# Fitting a minibinder to CheW

How does a small helical protein grip a surface where oily side chains lie among exposed backbone groups? It has to cover the former without crowding them, while offering hydrogen bonds to the latter. This is the problem posed by a site on CheW, a chemotaxis protein from Betaproteobacteria. All structures and binding outcomes here come from computation, and none has been measured.

Target sequence: MEAGKHLVKLRDFSTQLAERLKAAPQTAAEPTRLAVRIGAENYLLAMEQAGEIVSVPDIAPVPWTKPWYRGLANVRGRLVGVIDLMQLSGRPPLAADQASQMLVLGEALKVNAAILVTRAFGLRNLKDLEPVGRNGEGAPSWEAGRFRDLNGTVLTELDLGRLVTAEAFASIGI

Starting binder, 67 residues: MEFEEELKKALKSGDPREIVRLFKKREKRSGERALIVFVQLIIQYGDPSAEEYLDIIMELFEELSKQ

Predicted structure:
Amino acid sequence: MEAGKHLVKLRDFSTQLAERLKAAPQTAAEPTRLAVRIGAENYLLAMEQAGEIVSVPDIAPVPWTKPWYRGLANVRGRLVGVIDLMQLSGRPPLAADQASQMLVLGEALKVNAAILVTRAFGLRNLKDLEPVGRNGEGAPSWEAGRFRDLNGTVLTELDLGRLVTAEAFASIGI
Amino acid sequence: MEFEEELKKALKSGDPREIVRLFKKREKRSGERALIVFVQLIIQYGDPSAEEYLDIIMELFEELSKQ
Repeated sequence: MEAGKHLVKLRDFSTQLAERLKAAPQTAAEPTRLAVRIGAENYLLAMEQAGEIVSVPDIAPVPWTKPWYRGLANVRGRLVGVIDLMQLSGRPPLAADQASQMLVLGEALKVNAAILVTRAFGLRNLKDLEPVGRNGEGAPSWEAGRFRDLNGTVLTELDLGRLVTAEAFASIGI
Repeated sequence: MEFEEELKKALKSGDPREIVRLFKKREKRSGERALIVFVQLIIQYGDPSAEEYLDIIMELFEELSKQ
């Protein structure tokens, strides 16, 4: 019951945001981002690319796939592939105690996938973010820019559209 | 190409025994490649019920891994 309420609240919020975006002028951009932590890294996600955040269910490993492809999971009756974004990005694997939730990608991305997250921790308005530094050389294509919020937290903008179209993402086999 | 279309049809049929049939006829090296295609189809095209498919899929993965 409580898990169902969590999913409904997130979906209701996402639905309301999508309706606001449809009402905006075609050239207007919605400046609000979802802030999530994955291990030691903080990310900003566009609301229209985020689907739902759920507790990590049992993950069934799939043989002959790269280590960042953690396996298959059941999310409310639908089968999704579970991604370790840190490992896919060339960083150490996300530790089990840092993978308490996962973000199921939004339907607009047209993939049945979820990324492991440590937790979602709020919303940020892009207008309140100060650009800081450049992405490191060799940064994955899905890391768009880095910002500092009003609390001094550094966050990287994560473009899930670039993630799901990247060759590294599409090539799951060893 | 023909195998990929058979997997799509089997996924849409809602009958997990079709998935089992397709994989049981394959040699190990062909089965490994087919498993990767199947997983990519789930990511890109599938809408399979996890309640109907997951246990059978995982049994297939185990069988192919032992060969």

The binder meets the target through helix 3, helix 4 and the loop between them. Every change is in the binder, and each variant is built on, and compared with, the best design so far.

## The connecting loop and helix 4

Is p.Gly46Ser/p.Glu51Phe/p.Phe61Met predicted to strengthen binding? The backbone of Gly46 hydrogen-bonds to target Asn112, Glu51 grazes target Gly77, and Phe61 rests on target Val62 and Pro63.

No, predicted binding gets weaker, and the variant cannot be placed reliably on the target. Serine may restrict a loop shape that glycine allows, but either helix change could also be responsible.

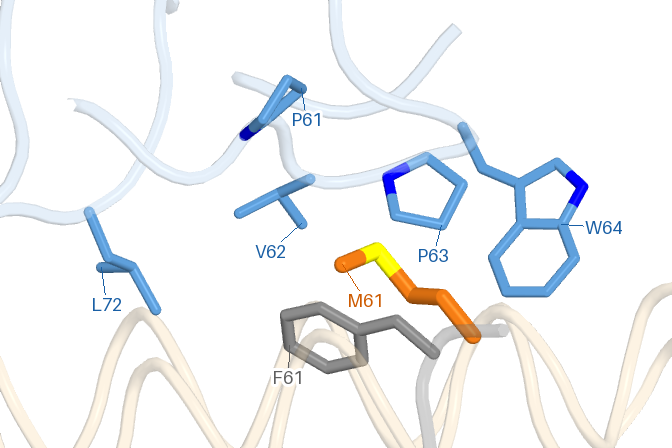
The p.Phe61Met change is overlaid on the earlier design's pose near target Val62, Pro63 and Trp64, with the old side chain gray, the new one orange and target residues blue. Dashes in these pictures mark polar contacts in a single prediction; the discussion ignores those that don't recur across predictions.

Could p.Ile43Val/p.Asp47Val/p.Ala50Leu boost affinity? Ile43 brushes target Tyr69 and Asn112, and Asp47 brushes target Arg78. Ala50 nestles against target Asn74, Gly77, Arg78 and Leu79, with a hydrogen bond from backbone to backbone at Gly77.

No, it likely reduces modelled affinity. No dependable binding position emerges. Since the backbones approach so closely at Ala50, leucine may be too large there.

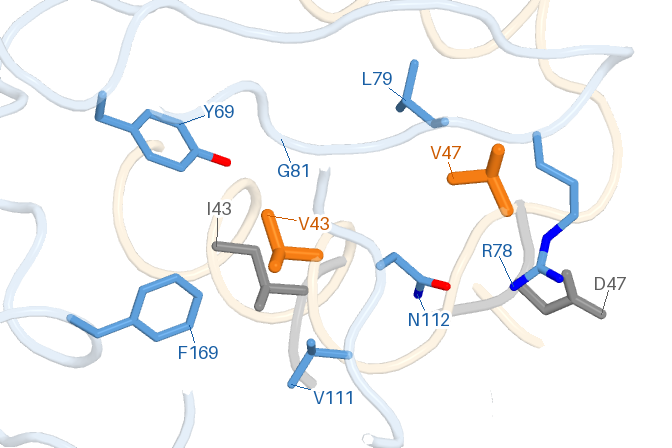
The p.Ile43Val/p.Asp47Val changes are overlaid on the earlier pose beside target Tyr69, Arg78 and Asn112.

Could p.Leu35Gln/p.Ala50Lys give the binder a tighter hold? Leu35 only skims target Trp64, while Ala50 occupies its niche by target Gly77.

No, a looser hold is expected, and the docking is again uncertain. Lysine would bring both bulk and positive charge next to target Arg78, although the polar replacement for Leu35 may also contribute.

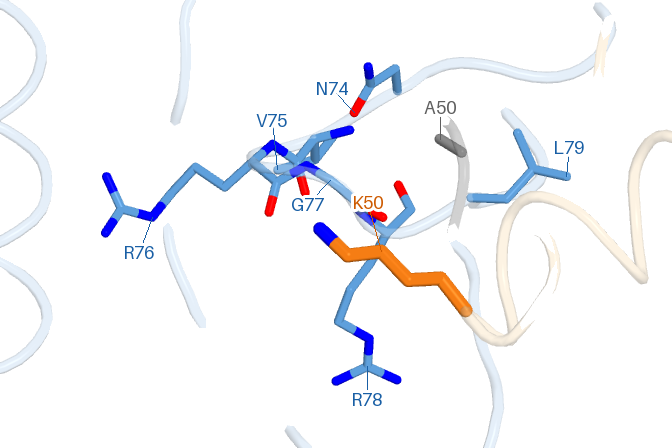
The p.Ala50Lys change is overlaid on the earlier pose among target Asn74, Gly77, Arg78 and Leu79.

## Around the target's Trp64 and C-terminal tail

Does p.Glu32Arg/p.Gln40Glu strengthen binding in the model? Glu32 lies against target Trp64 and hydrogen-bonds to it. Gln40 bonds to the backbone of target Ala170 and leans on target Ile172.

Yes, predicted binding strengthens, and both changes are kept. Arg32 rests on Trp64 without the hydrogen bond, while Glu40 bonds to the backbone of Ile172 and still leans on that residue. Arginine often sits well against aromatic rings, and a carboxylate readily accepts bonds from backbone NH groups, so either could explain the gain.

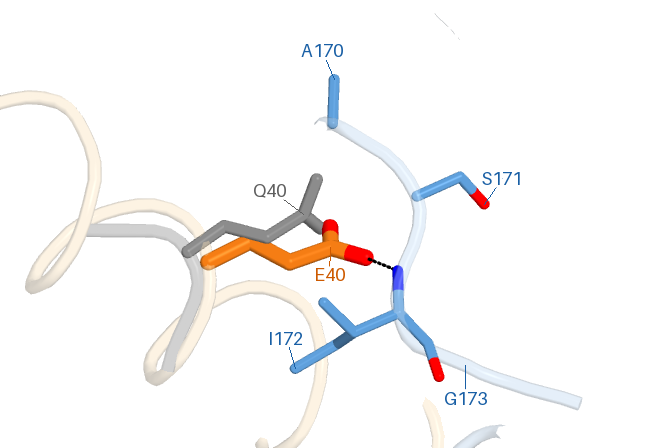
The p.Gln40Glu change is shown beside target Ala170, Ser171, Ile172 and Gly173.

Could p.Val39Gly/p.Glu40Lys/p.Ile42Ala/p.Phe61Ala raise affinity? Val39 touches target Tyr69 and Ile172, and Glu40 bonds to the Ile172 backbone. The backbone of Ile42 bonds to target Asn112, and Phe61 covers target Val62, Pro63 and Trp64.

No, computed affinity falls, with no trustworthy fit to the target. The variant strips away nonpolar surface, puts flexible glycine in a helix and reverses the charge at position 40. Any of these could be costly.

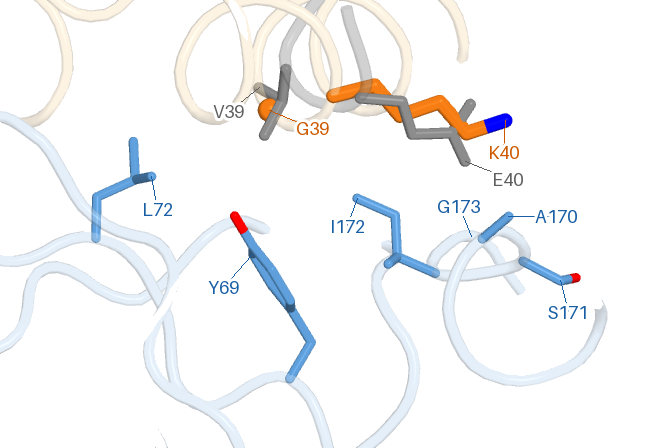
The p.Val39Gly/p.Glu40Lys changes are shown with target Tyr69, Leu72 and Ile172.

Could p.Arg32Trp/p.Ile36Ser tighten the hold? Both original residues press against target Trp64.

No, the predicted hold is far looser, and the model settles on no reliable arrangement. Serine probably leaves the target's ring poorly covered, and a rigid tryptophan may not fit where arginine can bend.

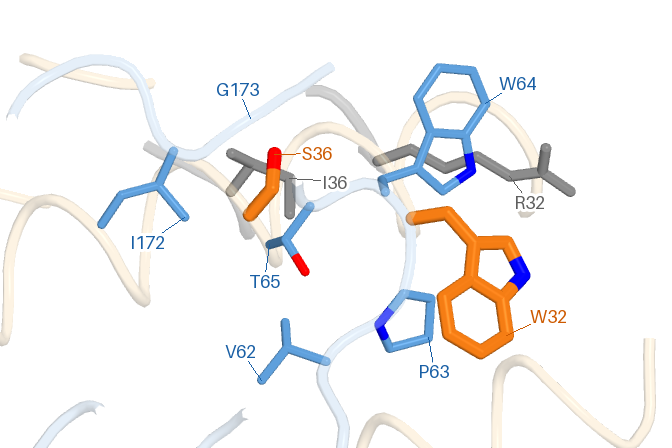
The p.Arg32Trp/p.Ile36Ser changes are shown near target Pro63, Trp64 and Ile172.

Is p.Lys9Glu/p.Glu27Asp/p.Phe61Lys expected to strengthen binding? Lys9, in helix 1, and Glu27, in a loop, have no lasting contact with the target. Phe61 lies across target Val62, Pro63 and Trp64.

Yes, modelled binding strengthens, and all three changes carry forward. Glu9 and Asp27 stay clear of the target, while Lys61 rests on Pro63 and hydrogen-bonds to the backbone of target Pro61. Binder Gln44 and Pro48 gain contacts with target Asn112, though binder Leu54 leaves target Leu72. Lysine may suit this edge because its carbon chain covers proline while its amine reaches a carbonyl.

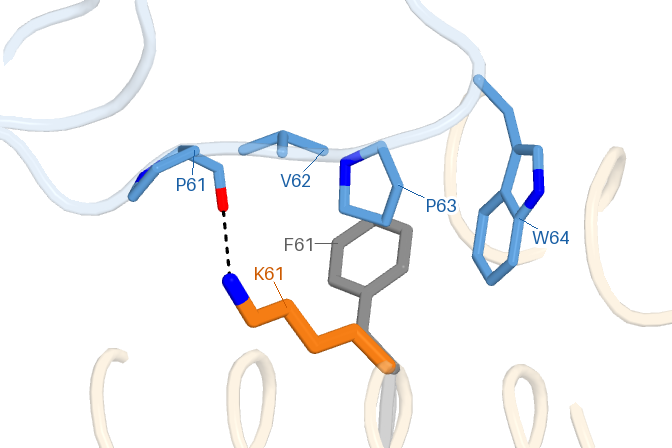
The p.Phe61Lys change is shown beside target Pro61, Val62, Pro63 and Trp64.

Could p.Glu40Gln/p.Pro48Gly boost affinity? Glu40 now bonds to the backbone of target Ile172 and Gly173. Pro48 touches target Leu79 and Asn112 and shares a backbone hydrogen bond with Leu79.

No, it likely lowers computed affinity. Gln40 returns to the backbone of target Ala170, and Gly48 merely grazes target Gly77. Helix 3 gains some contacts, but binder Ile36 loses target Trp64 and binder Val39 loses Ile172. A neutral amide may anchor the tail less well than a carboxylate, although the loop change clouds that inference.

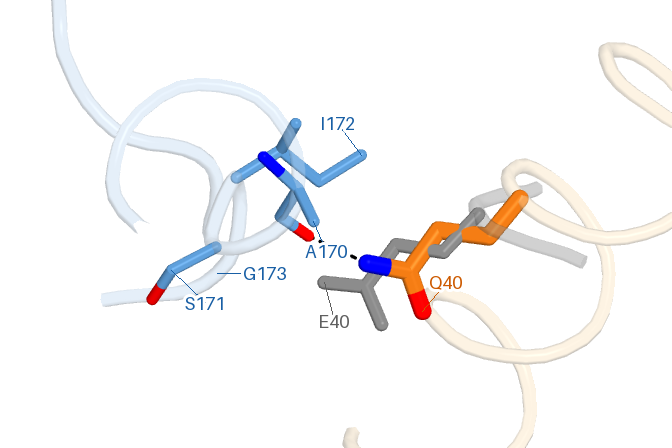
The p.Glu40Gln change is shown with target Ala170, Ile172 and Gly173.

## The hydrophobic center and the target's Asn112

Could p.Ile36Val/p.Ile43Met/p.Gln44Lys/p.Asp47Lys give a tighter hold? Ile36 touches target Trp64 and Ile172, and Ile43 touches target Leu79. Ile43 and Gln44 both hydrogen-bond to target Asn112, Gln44 also engages target Phe169, and Asp47 forms a salt bridge with target Arg78.

Yes, a tighter hold is predicted, and this becomes the best design so far. Val36 keeps the old partners and adds target Thr65. Met43 reaches target Ala113 and Phe169 while bonding to the Asn112 backbone. Lys44 bonds to the backbone of target Ala170, and Lys47 pairs with target Glu107. Flexible methionine may fill the nonpolar recess better than branched isoleucine, but the credit belongs to the whole set.

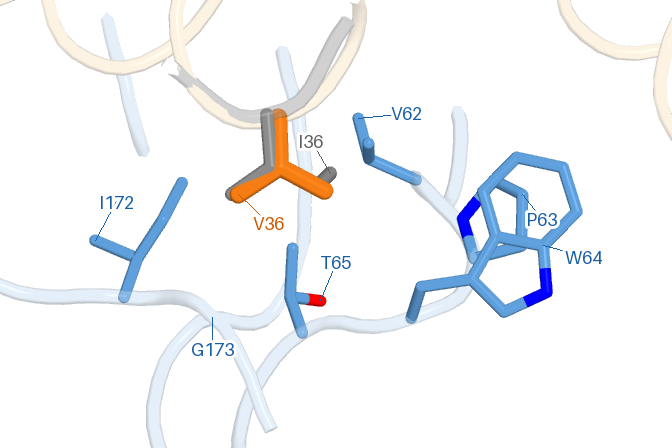
The p.Ile36Val change is shown near target Trp64, Thr65 and Ile172.

Does p.Met43Leu/p.Ala50Val/p.Lys61Met strengthen predicted binding? Met43 lies on target Ala113 and Phe169, Ala50 fits against target Asn74, Gly77 and Leu79, and Lys61 rests on target Pro63.

No, binding is predicted to get much weaker, and the binder's placement becomes unreliable. The changes look mild, yet they add branching at positions 43 and 50 and remove an amine at 61. Crowding at position 50 would fit the earlier leucine and lysine results, though it is never tested alone.

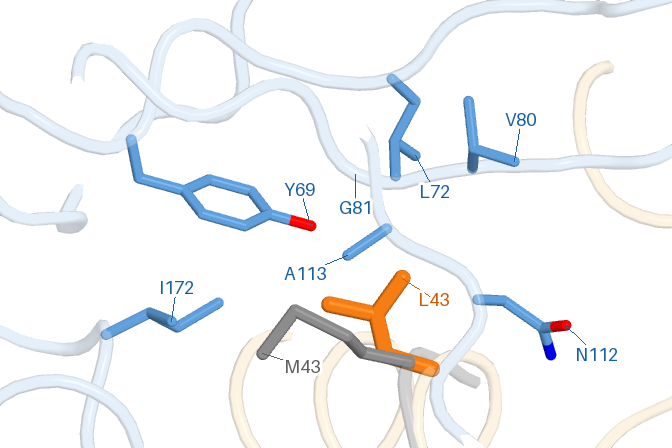
The p.Met43Leu change is shown among target Tyr69, Gly81, Asn112 and Ala113.

Could p.Ile57Val/p.Leu64Phe improve affinity? Binder Ile57 touches target Leu72, and binder Leu64 touches target Trp64.

Yes, it likely boosts modelled affinity, and both changes stay. Val57 still meets Leu72, while Phe64 makes only glancing contact with the tryptophan. The contacts do not explain the gain.

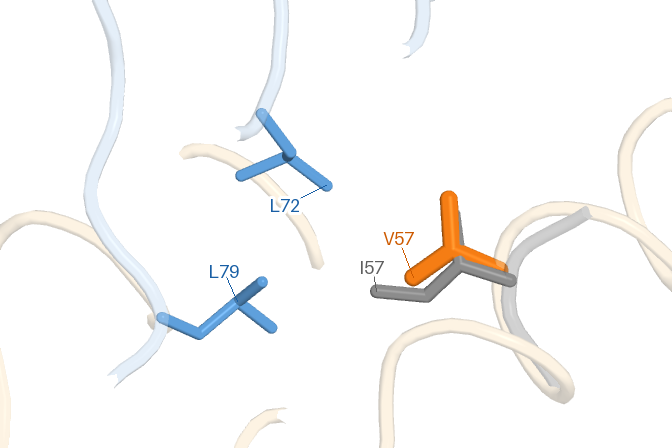
The p.Ile57Val change is shown beside target Leu72 and Leu79.

Could p.Arg32Lys/p.Met43Gln/p.Gly46Asn/p.Lys47Gln tighten the hold? Arg32 rests on target Trp64, and Met43 on target Ala113 and Phe169. The Gly46 backbone bonds to target Asn112, and Lys47 pairs with target Glu107.

No, the computed hold is looser. Lys32 stays on Trp64, but Gln43 trades its nonpolar partners for packing and a hydrogen bond at target Tyr69. Asn46 has no stable contact, and Gln47 loses the salt bridge. Binder Lys44 and Pro48 also give up their bonds to the target backbone, suggesting that this whole end of the interface loosens.

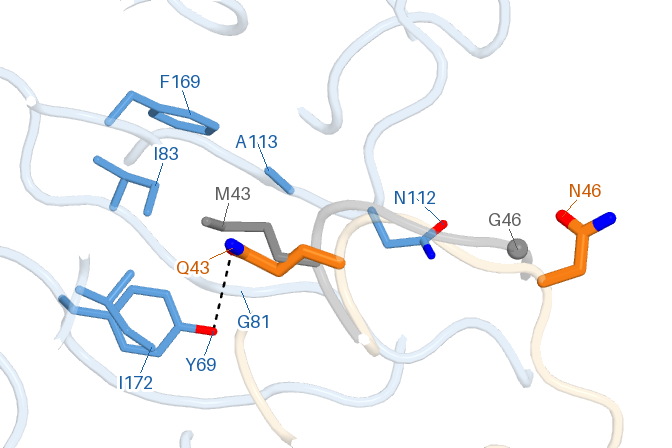
The p.Met43Gln/p.Gly46Asn changes are shown near target Tyr69, Asn112, Ala113 and Phe169.

## The outer helices and the rim

Is p.Arg17Lys/p.Lys25Asn predicted to strengthen binding? Neither Arg17, in helix 2, nor Lys25, in a loop, makes sustained contact with the target.

Yes, predicted binding strengthens, and the pair is retained. The new residues also stay off the target, but the backbone of binder Tyr45 gains a hydrogen bond to target Asn112. Any benefit is presumably indirect, perhaps through the binder's fold or overall charge.

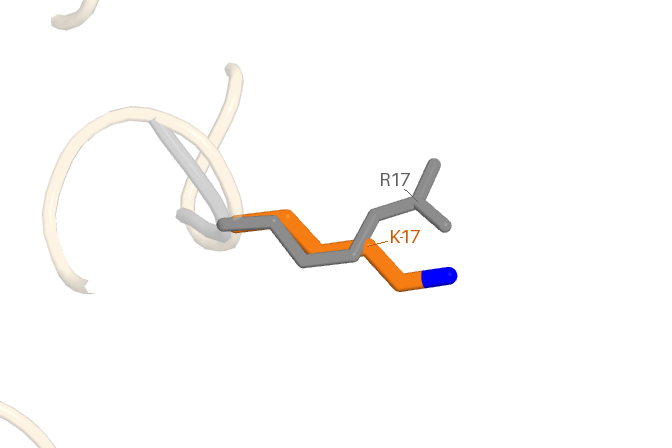
The p.Arg17Lys change is shown, with no target residue near enough to be drawn.

Could p.Lys12Ile/p.Gly14Lys/p.Lys24Glu/p.Pro48Gly boost affinity? The first three residues have no consistent target partner. Pro48 touches target Asn112 and bonds to the backbone of target Leu79.

Yes, it likely raises computed affinity, and all four changes are adopted. The first three positions remain out of contact, and Gly48 just brushes target Gly77. Binder Val39 gains target Leu72, and binder Met43 gains target Tyr69 and Gly81 while leaving target Ala113. The Tyr45 bond and the Lys47 salt bridge disappear.

A more flexible loop may let helix 3 settle differently. However, p.Pro48Gly also appears in an earlier variant with weaker predicted binding, so its effect may depend on the accompanying changes.

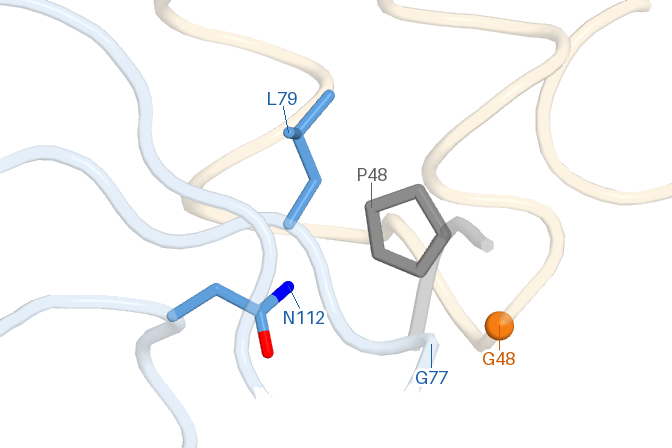
The p.Pro48Gly change is shown beside target Gly77, Leu79 and Asn112.

Could p.Arg32Glu/p.Val39Met/p.Leu54Tyr/p.Ser65Arg give a tighter hold? Arg32 rests on target Trp64, which Ser65 only skims. Val39 sits among target Val62, Tyr69, Leu72 and Ile172, and Leu54 touches target Ala60, Leu72 and Leu79.

No, a looser hold is expected. Glu32 hydrogen-bonds to Trp64 and touches target Pro63, Tyr54 adds target Asn74, and Arg65 finds no lasting partner. Met39 loses Ile172, and binder Leu35, Ala50 and Lys61 lose target Trp64, Asn74 and Pro63, respectively. The larger side chains at 39 and 54 may nudge the helices out of a close fit.

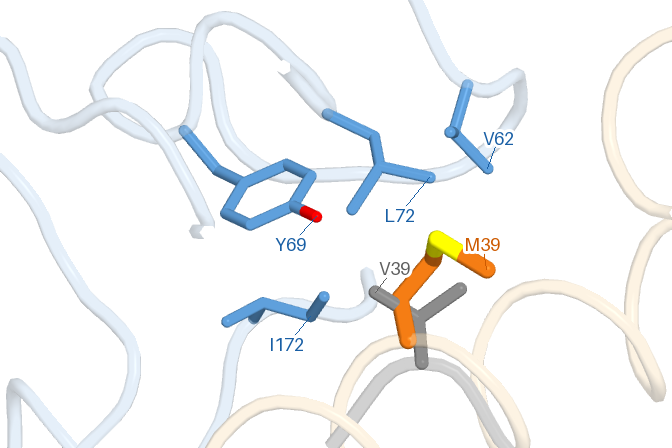
The p.Val39Met change is shown among target Val62, Tyr69, Leu72 and Ile172.

## The whole interface

The best design overall is the one completed by p.Lys12Ile/p.Gly14Lys/p.Lys24Glu/p.Pro48Gly. Its predicted binding is far better than the starting binder's, and its interface is modelled with confidence.

Final sequence: MEFEEELKEALISKDPKEIVRLFENRDKRSGRRALVVFVELIMKYGKGSAEEYLDIVMELKEEFSKQ

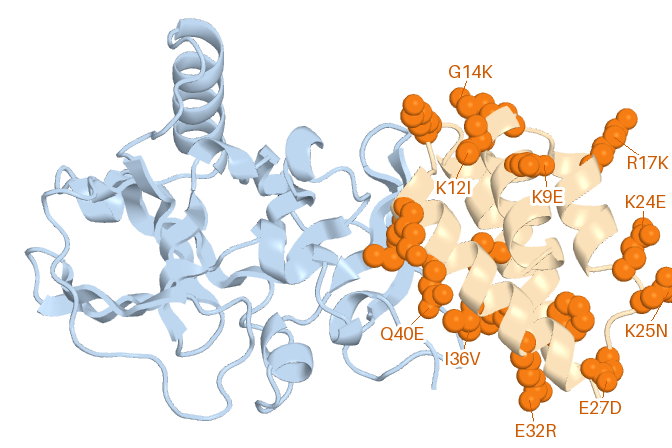
The final complex shows the target in pale blue and the binder in pale orange, with side chains that differ from the start as orange spheres.

Because every variant combines changes, the preferences at single positions are inferences. On helix 3, the predictions favor binder Arg32, Leu35 and Val36 around target Trp64, and compact Val39 among target Val62, Tyr69, Leu72 and Ile172. They favor a carboxylate at position 40 for the Ile172 backbone, and flexible, nonpolar Met43 against target Tyr69, Gly81, Val111 and Phe169. The backbones of binder Ile42, Met43 and Gly46 supply hydrogen bonds to target Asn112.

On helix 4, they favor small Ala50, which lets the backbone bond to target Gly77. Aliphatic Leu54, Val57 and Met58 cover the patch formed by target Ala60, Leu72 and Leu79, and Lys61 lies along target Pro63.

The predictions argue against enlarging Ala50, replacing Gly46 or removing the acid at position 40. They also disfavor polar side chains at 35, 36 or 43, and either glycine or added bulk at 39.